The target is a DUF6455 family protein from Marinobacterium, or possibly one domain of it.

Target sequence: MMRVNPIEEVQIMSLMQFLENRMEMMSGMLAASGADLSRLPHSSFERQFRSATYRCLNCKSCEECQRWLNEGHQQEKVPGFCPNAELMNSVRD

Starting nanobody, numbered sequentially along the chain: QVQLVESGGGLVQAGGSLRLSCAASGFTGIVWRMEWYRQAPGKEREGVASIIVYGHGTRYADSVKGRFTISRDNAKNTVYLQMNSLKPEDTAVYYCNVKEQHIFSPSSNYWGQGTQVTVSA

Co-folded model of the target and the binder:
């Protein structure tokens, strides 16, 4: 059983909140672009999803991404600032 | 402790409908994918439907497209399988599968105990 001191607890919660925020942004980009990850080959799906998650976690364009999402784009190509643009655009309708 | 609670199976006449549920709880990582599988007597377990929690990805076996719909509760880790226009060939034990991603460890994969669906002619 893991015991968490106050500083470690804040760090753990902050990491989970960070991950959830980035996953929500990735989900928003997929929705806005009409990308469908289920179109990826079944054999490579998990590896590509894990890679996409890591790219989003390391992304330095978070504010630009949020602005683009807030602008209400629909069925549009994922812009070049997104590190997942190539992947997402490859599985658009 | 991870728990998967399946419900909604039973006996139904051909042409009828059933709705399966799988409530998933106790995860410490990010649940990212939820799936339904089935296994008929004497056959290998096969994928039926899959949904990605983050994004808009659903996938169906060819044999169920247009008849089955996978969905989930956005506020909960609960996945549903709406089964319409049921056929005797849909008779099987249906299993819930949940995939969890962790920051510092490999993804985990969890299976339910299964729920029986029987479709009479």
């Amino acid at each position: 059983m893991m015991r968490v001191n106050p500083i470690e607890e804040v760090q753990i919660m902050s990491l989970m909140q960070f991950l959830e925020n980035r996953m929500e942004m990735m989900s928003g980009m997929l929705a806005a672009s009409g990308a469908d990850l289920s179109r990826l080959p079944h054999s490579s799906f998990e590896r590509q999803f894990r890679s996409a998650t890591y790219r989003c976690l390391n992304c330095k364009s978070c504010e630009e991404c949020q602005r683009w999402l807030n602008e209400g784009h629909q069925q549009e190509k994922v812009p070049g600032f997104c590190p997942n643009a190539e992947l997402m655009n490859s599985v658009r309708d | 402790q991870v728990q998967l609670v399946e419900s909604g199976g039973g006996l139904v006449q051909a042409g009828g409908s059933l709705r399966l549920s799988c409530a998933a709880s106790g995860f410490t990582g990010i649940v990212w994918r939820m799936e339904w599988y089935r296994q008929a007597p004497g056959k290998e377990r096969e994928g039926v439907a899959s949904i990605i929690v983050y994004g808009h990805g659903t996938r169906y076996a060819d044999s169920v497209k247009g008849r089955f719909t996978i969905s989930r509760d956005n506020a909960k880790n609960t996945v549903y399988l709406q089964m319409n226009s049921l056929k005797p060939e849909d008779t099987a034990v249906y299993y819930c599968n949940v995939k969890e991603q962790h920051i510092f460890s490999p993804s985990s994969n969890y299976w339910g105990q299964g729920t029986q669906v029987t479709v009479s002619a």

All structures and effects described here are computed predictions, and none has been checked by experiment.

The first round makes two mutations in the binder's CDR3 loop, Q101Y and H102R. The starting design has no reliable placement on the target, so neither Gln101 nor His102 has a known partner. The prediction comes out about level. Adding an aromatic ring and a positive charge leaves the placement just as uncertain, and the starting design remains the running best.

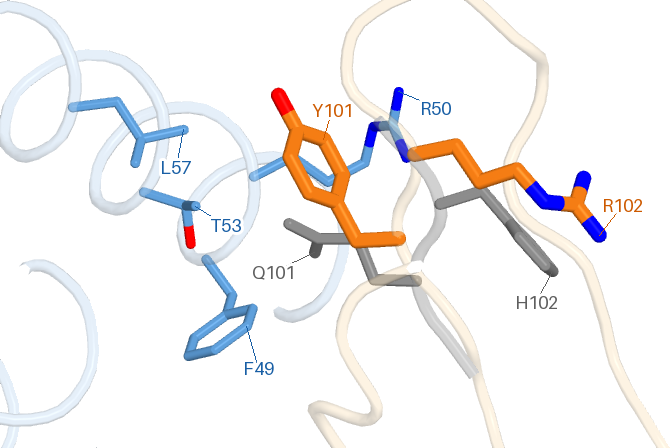
Q101Y and H102R with target Phe49, Arg50, Thr53 and Leu57, showing old side chains in gray, new ones in orange and target residues in blue. Dashes in these pictures mark polar contacts in a single prediction; the text follows the consensus of the predictions, so the two can differ.

Next, I30D in CDR1 is paired with H102R, again with no dependable contacts for the old residues. This pair is expected to hurt and is dropped. Trading hydrophobic Ile30 for a charged residue may be the cost, but the binder still has no settled position from which to judge.

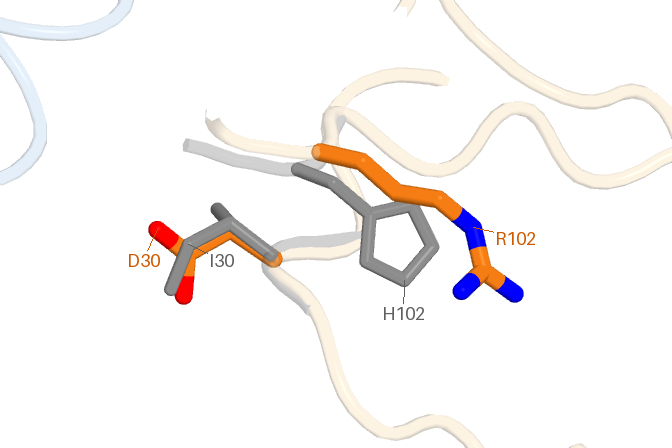
I30D and H102R, with the old binder laid onto the new pose and no target residue close enough to draw.

I103T puts a smaller, more polar side chain in CDR3, where Ile103 has no established partner. It makes no appreciable difference to the prediction. The placement remains unresolved, and isoleucine stays.

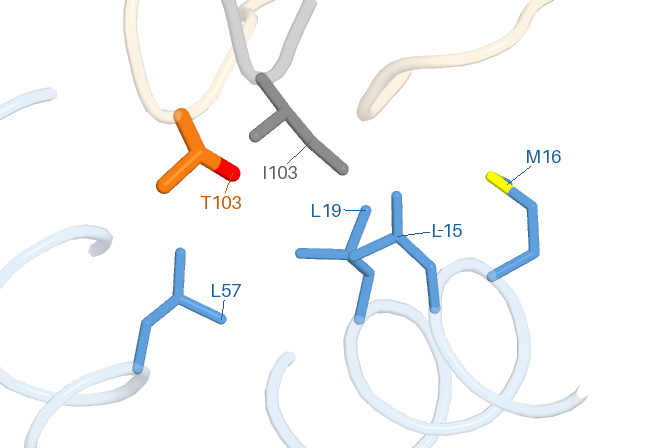
I103T with target Leu15, Met16, Leu19 and Leu57.

The following round alters each binding loop: G29D in CDR1, Y54I in CDR2 and Q101F in CDR3. None of the old residues has contacts that can be trusted. The variant comes out ahead in the prediction and becomes the running best, now with a defined position on the target. Binder Phe101 lies against target Phe49, Arg50 and Thr53, Ile54 meets target Met23, Ser27 and Phe49, and Asp29 grazes target Met16. Two hydrophobic side chains converging on Phe49 plausibly anchor the binder to this helical surface, although the credit cannot be divided among the three mutations.

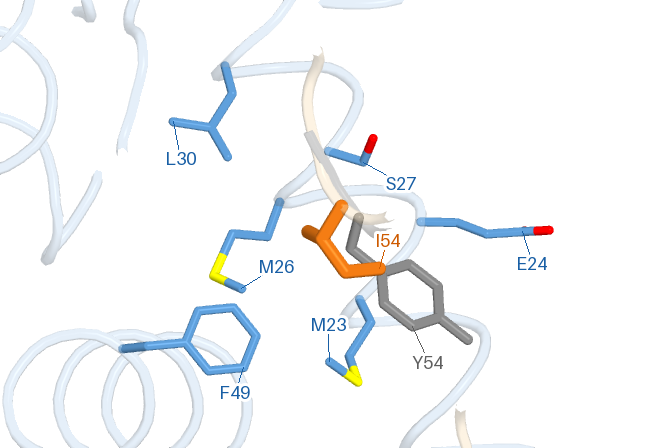
Y54I with target Met23, Glu24, Met26, Ser27, Leu30 and Phe49.

K99A shortens a CDR3 lysine that makes no consistent contact with the target. The mutation is expected to help, and it is carried forward. Ala99 has no steady partner either, and binder Ile52 even loses touch with target Leu37 and Ser38, so the contacts do not explain the gain. An indirect effect on the shape of the loop is one possibility.

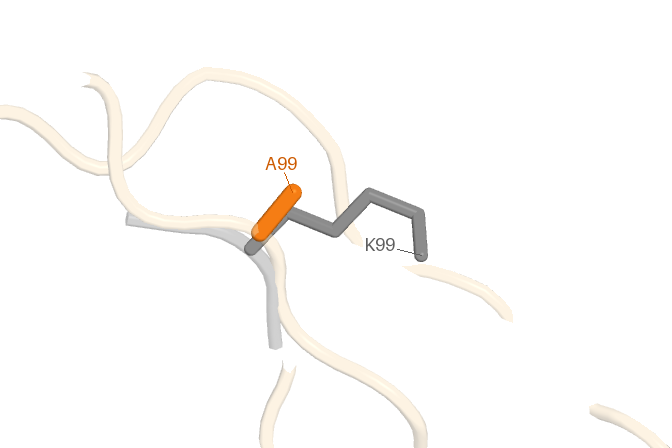
K99A, with no target residue close enough to draw.

I52F in CDR2 and S107D in CDR3 come next. Binder Ile52 rests against target Phe45, while Ser107 hydrogen-bonds to target Glu46 through both backbone and side chain. The pair comes out far ahead in the prediction and joins the running best.

Phe52 spans target Leu37, Ser38 and Phe45. Asp107 keeps the backbone bond to Glu46 and forms a salt bridge with target Arg50, which may offset the repulsion of sitting against the equally negative Glu46. Elsewhere, binder Ile30 reaches target Met16, Phe101 reaches Leu19, and binder Glu35 hydrogen-bonds to target His42, though binder Ile103 loses a backbone bond to Arg50. Broader hydrophobic contact and the new charge pair could both contribute.

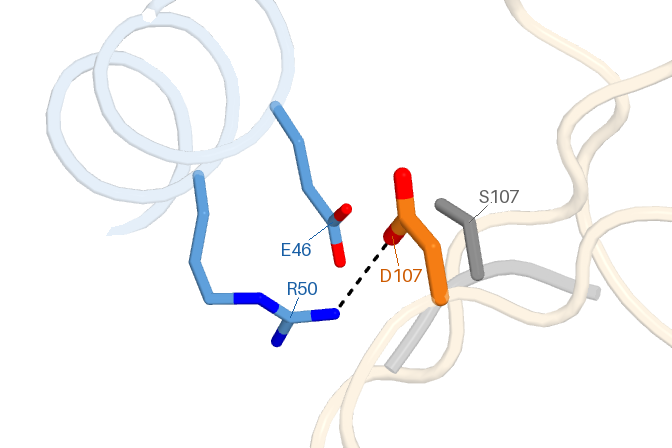
S107D with target Glu46 and Arg50.

The next round combines S50E in CDR2 with F104V in CDR3. Binder Ser50 only brushes target His42, and Phe104 sits against target Leu15. In the prediction this variant falls far behind, so both mutations are discarded. Glu50 gets no more from His42 than serine does, while Val104 leaves Leu15 and merely skims target Tyr54. Losing the hydrophobic contact is a likely cost, and adding a charge without a firm partner may be another.

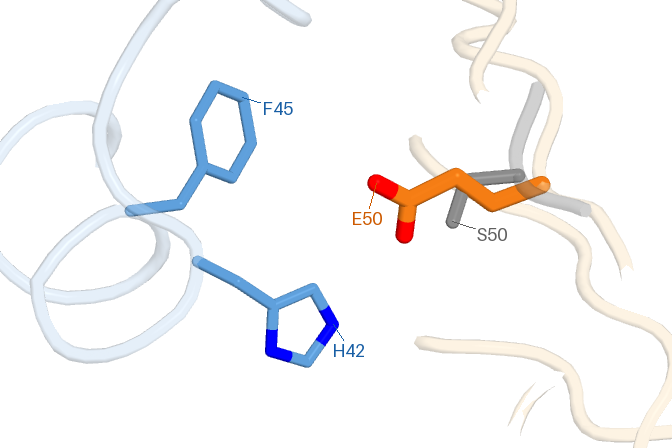
S50E with target His42 and Phe45.

S50Q is then tried with D107W, replacing the serine near target His42 and the aspartate that engages target Glu46 and Arg50. Together they are expected to hurt badly. The binder can no longer be placed with confidence. Tryptophan is bulky and cannot form a salt bridge, so it probably suits this charged spot poorly, but Gln50 may share the blame.

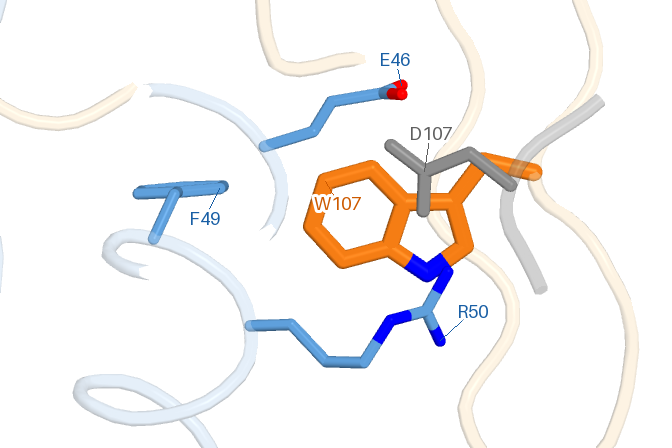
D107W with target Glu46, Phe49 and Arg50.

I54P changes the CDR2 isoleucine that now contacts target Ser27 and Phe49. This single mutation leaves the design far behind in the prediction, with no dependable binding position. Proline has a shorter reach, restricts the backbone and lacks an amide hydrogen, so it may both remove the hydrophobic contact and distort the loop.

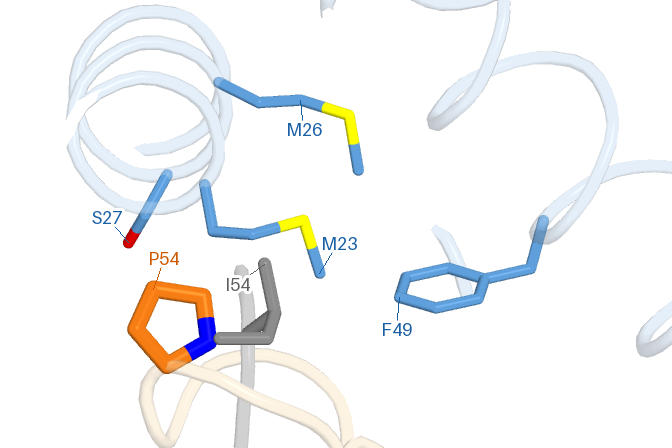
I54P with target Met23, Met26, Ser27 and Phe49.

D29G and D107T remove two negative charges from the binder. Asp29 lies against target Met16, and Asp107 sits beside target Glu46 while pairing with Arg50. A large setback is predicted, and both aspartates stay. Gly29 hardly reaches Met16, and Thr107 hydrogen-bonds to Glu46 and Arg50 without a salt bridge. Binder Glu35 also loses its bond to target His42, and Phe52 lets go of target Leu37. Neutral hydrogen bonds may be a poor substitute for the charge pair, although the change at position 29 prevents a firm conclusion.

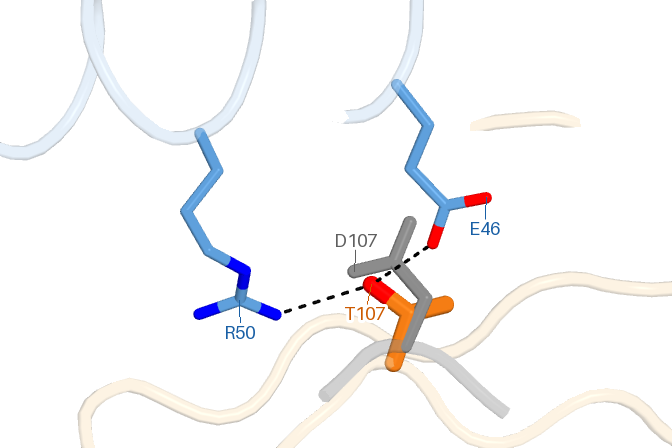
D107T with target Glu46 and Arg50.

F104Y adds just a hydroxyl to the binder ring that leans on target Leu15. It is expected to hurt a great deal. Tyr104 still contacts Leu15, and the one loss seen is the bond between binder Glu35 and target His42. The hydroxyl may be awkward near a hydrophobic surface or may nudge the whole binder, but the contacts scarcely account for so large an effect.

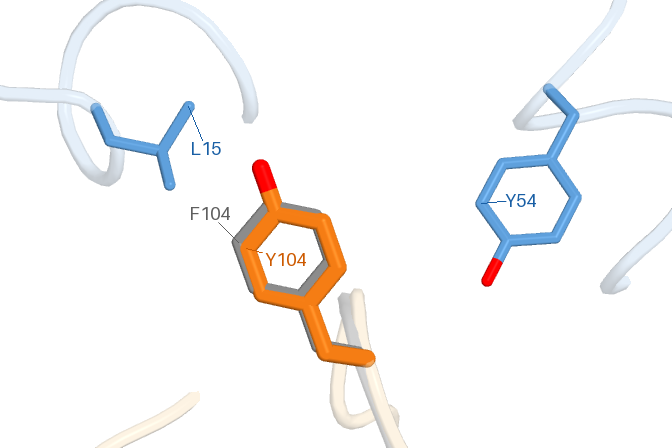
F104Y with target Leu15 and Tyr54.

Another round pairs F52I with H102R. Binder Phe52 covers target Leu37, Ser38 and Phe45, and the backbone of His102 hydrogen-bonds to target Arg50. The variant comes out far behind in the prediction, and its placement becomes uncertain. Isoleucine offers less surface than phenylalanine, and Arg102 would bring a positive charge near Arg50. Either could matter, and this round does not separate them.

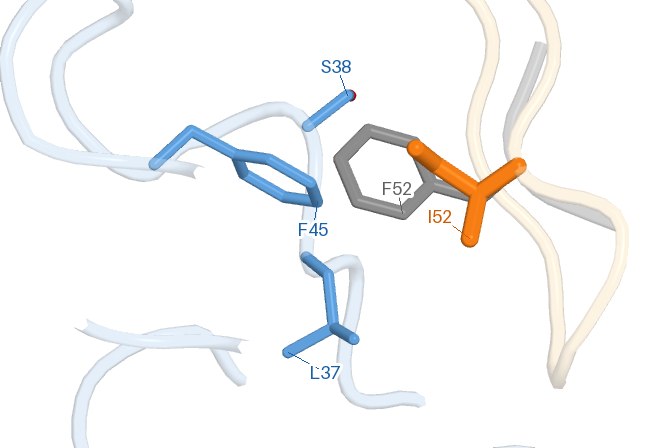
F52I with target Leu37, Ser38 and Phe45.

F101D replaces the CDR3 ring nestled among target Leu19, Met23, Phe49, Arg50 and Thr53. The prediction puts it far behind the running best, and the binder loses its defined position. Although Arg50 might seem a good partner for aspartate, much of this site is hydrophobic. A short, charged side chain would probably leave it unfilled and be costly to shield from water.

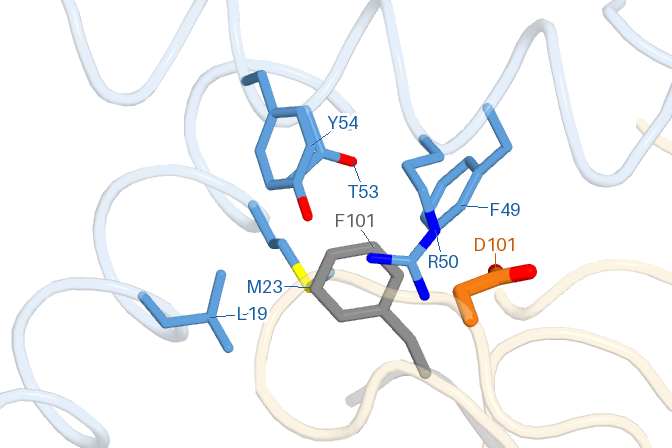
F101D, with the variant laid onto the earlier design's pose beside target Leu19, Met23, Phe49, Arg50, Thr53 and Tyr54.

S50N, F101Q and S105Q introduce three amide side chains. Binder Ser50 lightly touches target His42, Phe101 occupies the site around target Phe49, and Ser105 makes a backbone hydrogen bond to target Arg50. The combination is expected to hurt severely. No trustworthy placement emerges. Given the result with aspartate, a polar residue in place of Phe101 is the leading suspect, though the other two mutations may contribute.

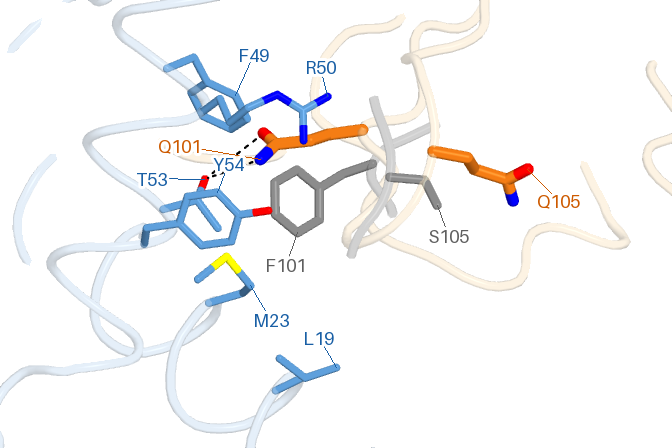
F101Q and S105Q with target Leu19, Met23, Phe49, Arg50, Thr53 and Tyr54.

F52I, I54Y and F101Y then alter three hydrophobic contacts together. Binder Phe52 spans target Leu37, Ser38 and Phe45, while Ile54 and Phe101 both meet target Phe49. This design also comes out far behind in the prediction. Ile52 retains only Phe45, Tyr54 lies against target Met23 and Glu24, and Tyr101 keeps target Leu19, Met23, Arg50 and Thr53. Neither tyrosine contacts Phe49, and the bond from binder Glu35 to target His42 disappears. Losing Phe49 from both sides is a plausible reason, even though each new residue still touches the target.

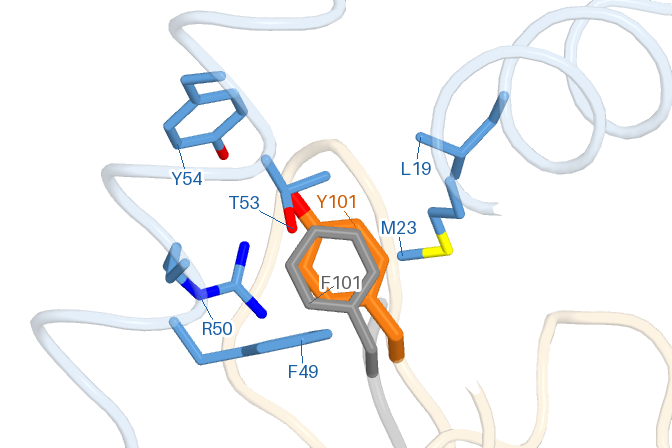
F101Y with target Leu19, Met23, Phe49, Arg50, Thr53 and Tyr54.

A further round combines S50M, F52I and F104V. Binder Ser50 is just within reach of target His42, Phe52 covers target Leu37, Ser38 and Phe45, and Phe104 contacts target Leu15. The set is expected to hurt and is not kept. Met50 gains contact with Phe45, and Ile52 here reaches the same partners as phenylalanine. However, Val104 has no steady contact, and binder Phe101 loses target Met23. As in the earlier round with valine at 104, Leu15 is left without that partner, a loss the methionine may be unable to offset.

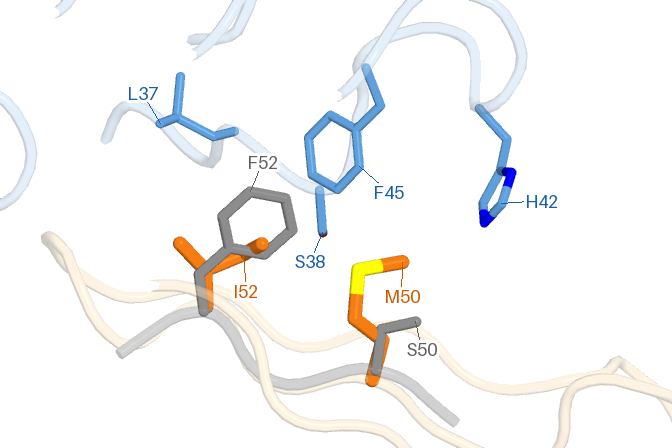
F52I and S50M with target Leu37, Ser38, His42 and Phe45.

The best design overall carries G29D, I52F, Y54I, K99A, Q101F and S107D. It comes out far ahead of the start in the prediction, with a confidently modelled interface.

Final sequence: QVQLVESGGGLVQAGGSLRLSCAASGFTDIVWRMEWYRQAPGKEREGVASIFVIGHGTRYADSVKGRFTISRDNAKNTVYLQMNSLKPEDTAVYYCNVAEFHIFSPDSNYWGQGTQVTVSA

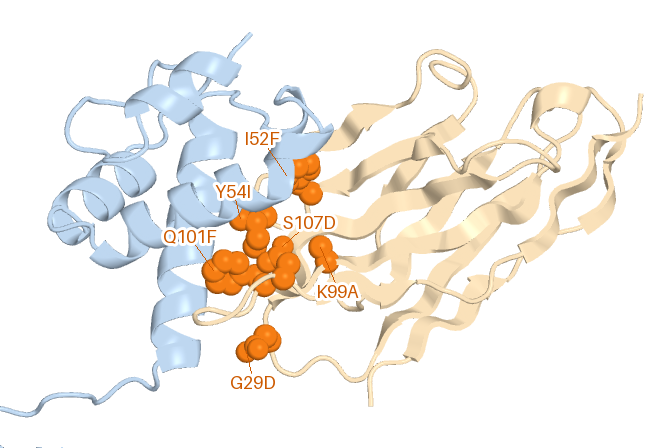
The whole final complex, with the target in pale blue, the binder in pale orange and the side chains that differ from the start as orange spheres.

For this target, the predictions favor hydrophobic side chains spread across its helical face. Binder position 101 is best served by phenylalanine, set among target Leu19, Met23, Phe49, Arg50 and Thr53, with isoleucine at 54 meeting Phe49 as well. Phenylalanine is also favored at 104, against target Leu15, and at 52, over target Leu37, Ser38 and Phe45, though 52 is never varied alone. Binder Ile30, Trp32 and Ile103 extend this hydrophobic cover.

Around it, the predictions favor well-matched polar contacts. Aspartate at 107 pairs with target Arg50, which also bonds to the backbone of binder His102 and Ser105. Binder Glu35 and Tyr37 hydrogen-bond to target His42, while Thr58 and Arg59 engage target Ser38. Alanine is preferred to lysine at 99, for reasons the contacts leave open.

The clearest things to avoid, each predicted to be very costly on its own, are aspartate at 101, proline at 54 and tyrosine at 104. Enlarging Ser50, shrinking Phe52 or Phe104, and removing the charge at 107 also look unfavorable, though that evidence comes only from combined mutations.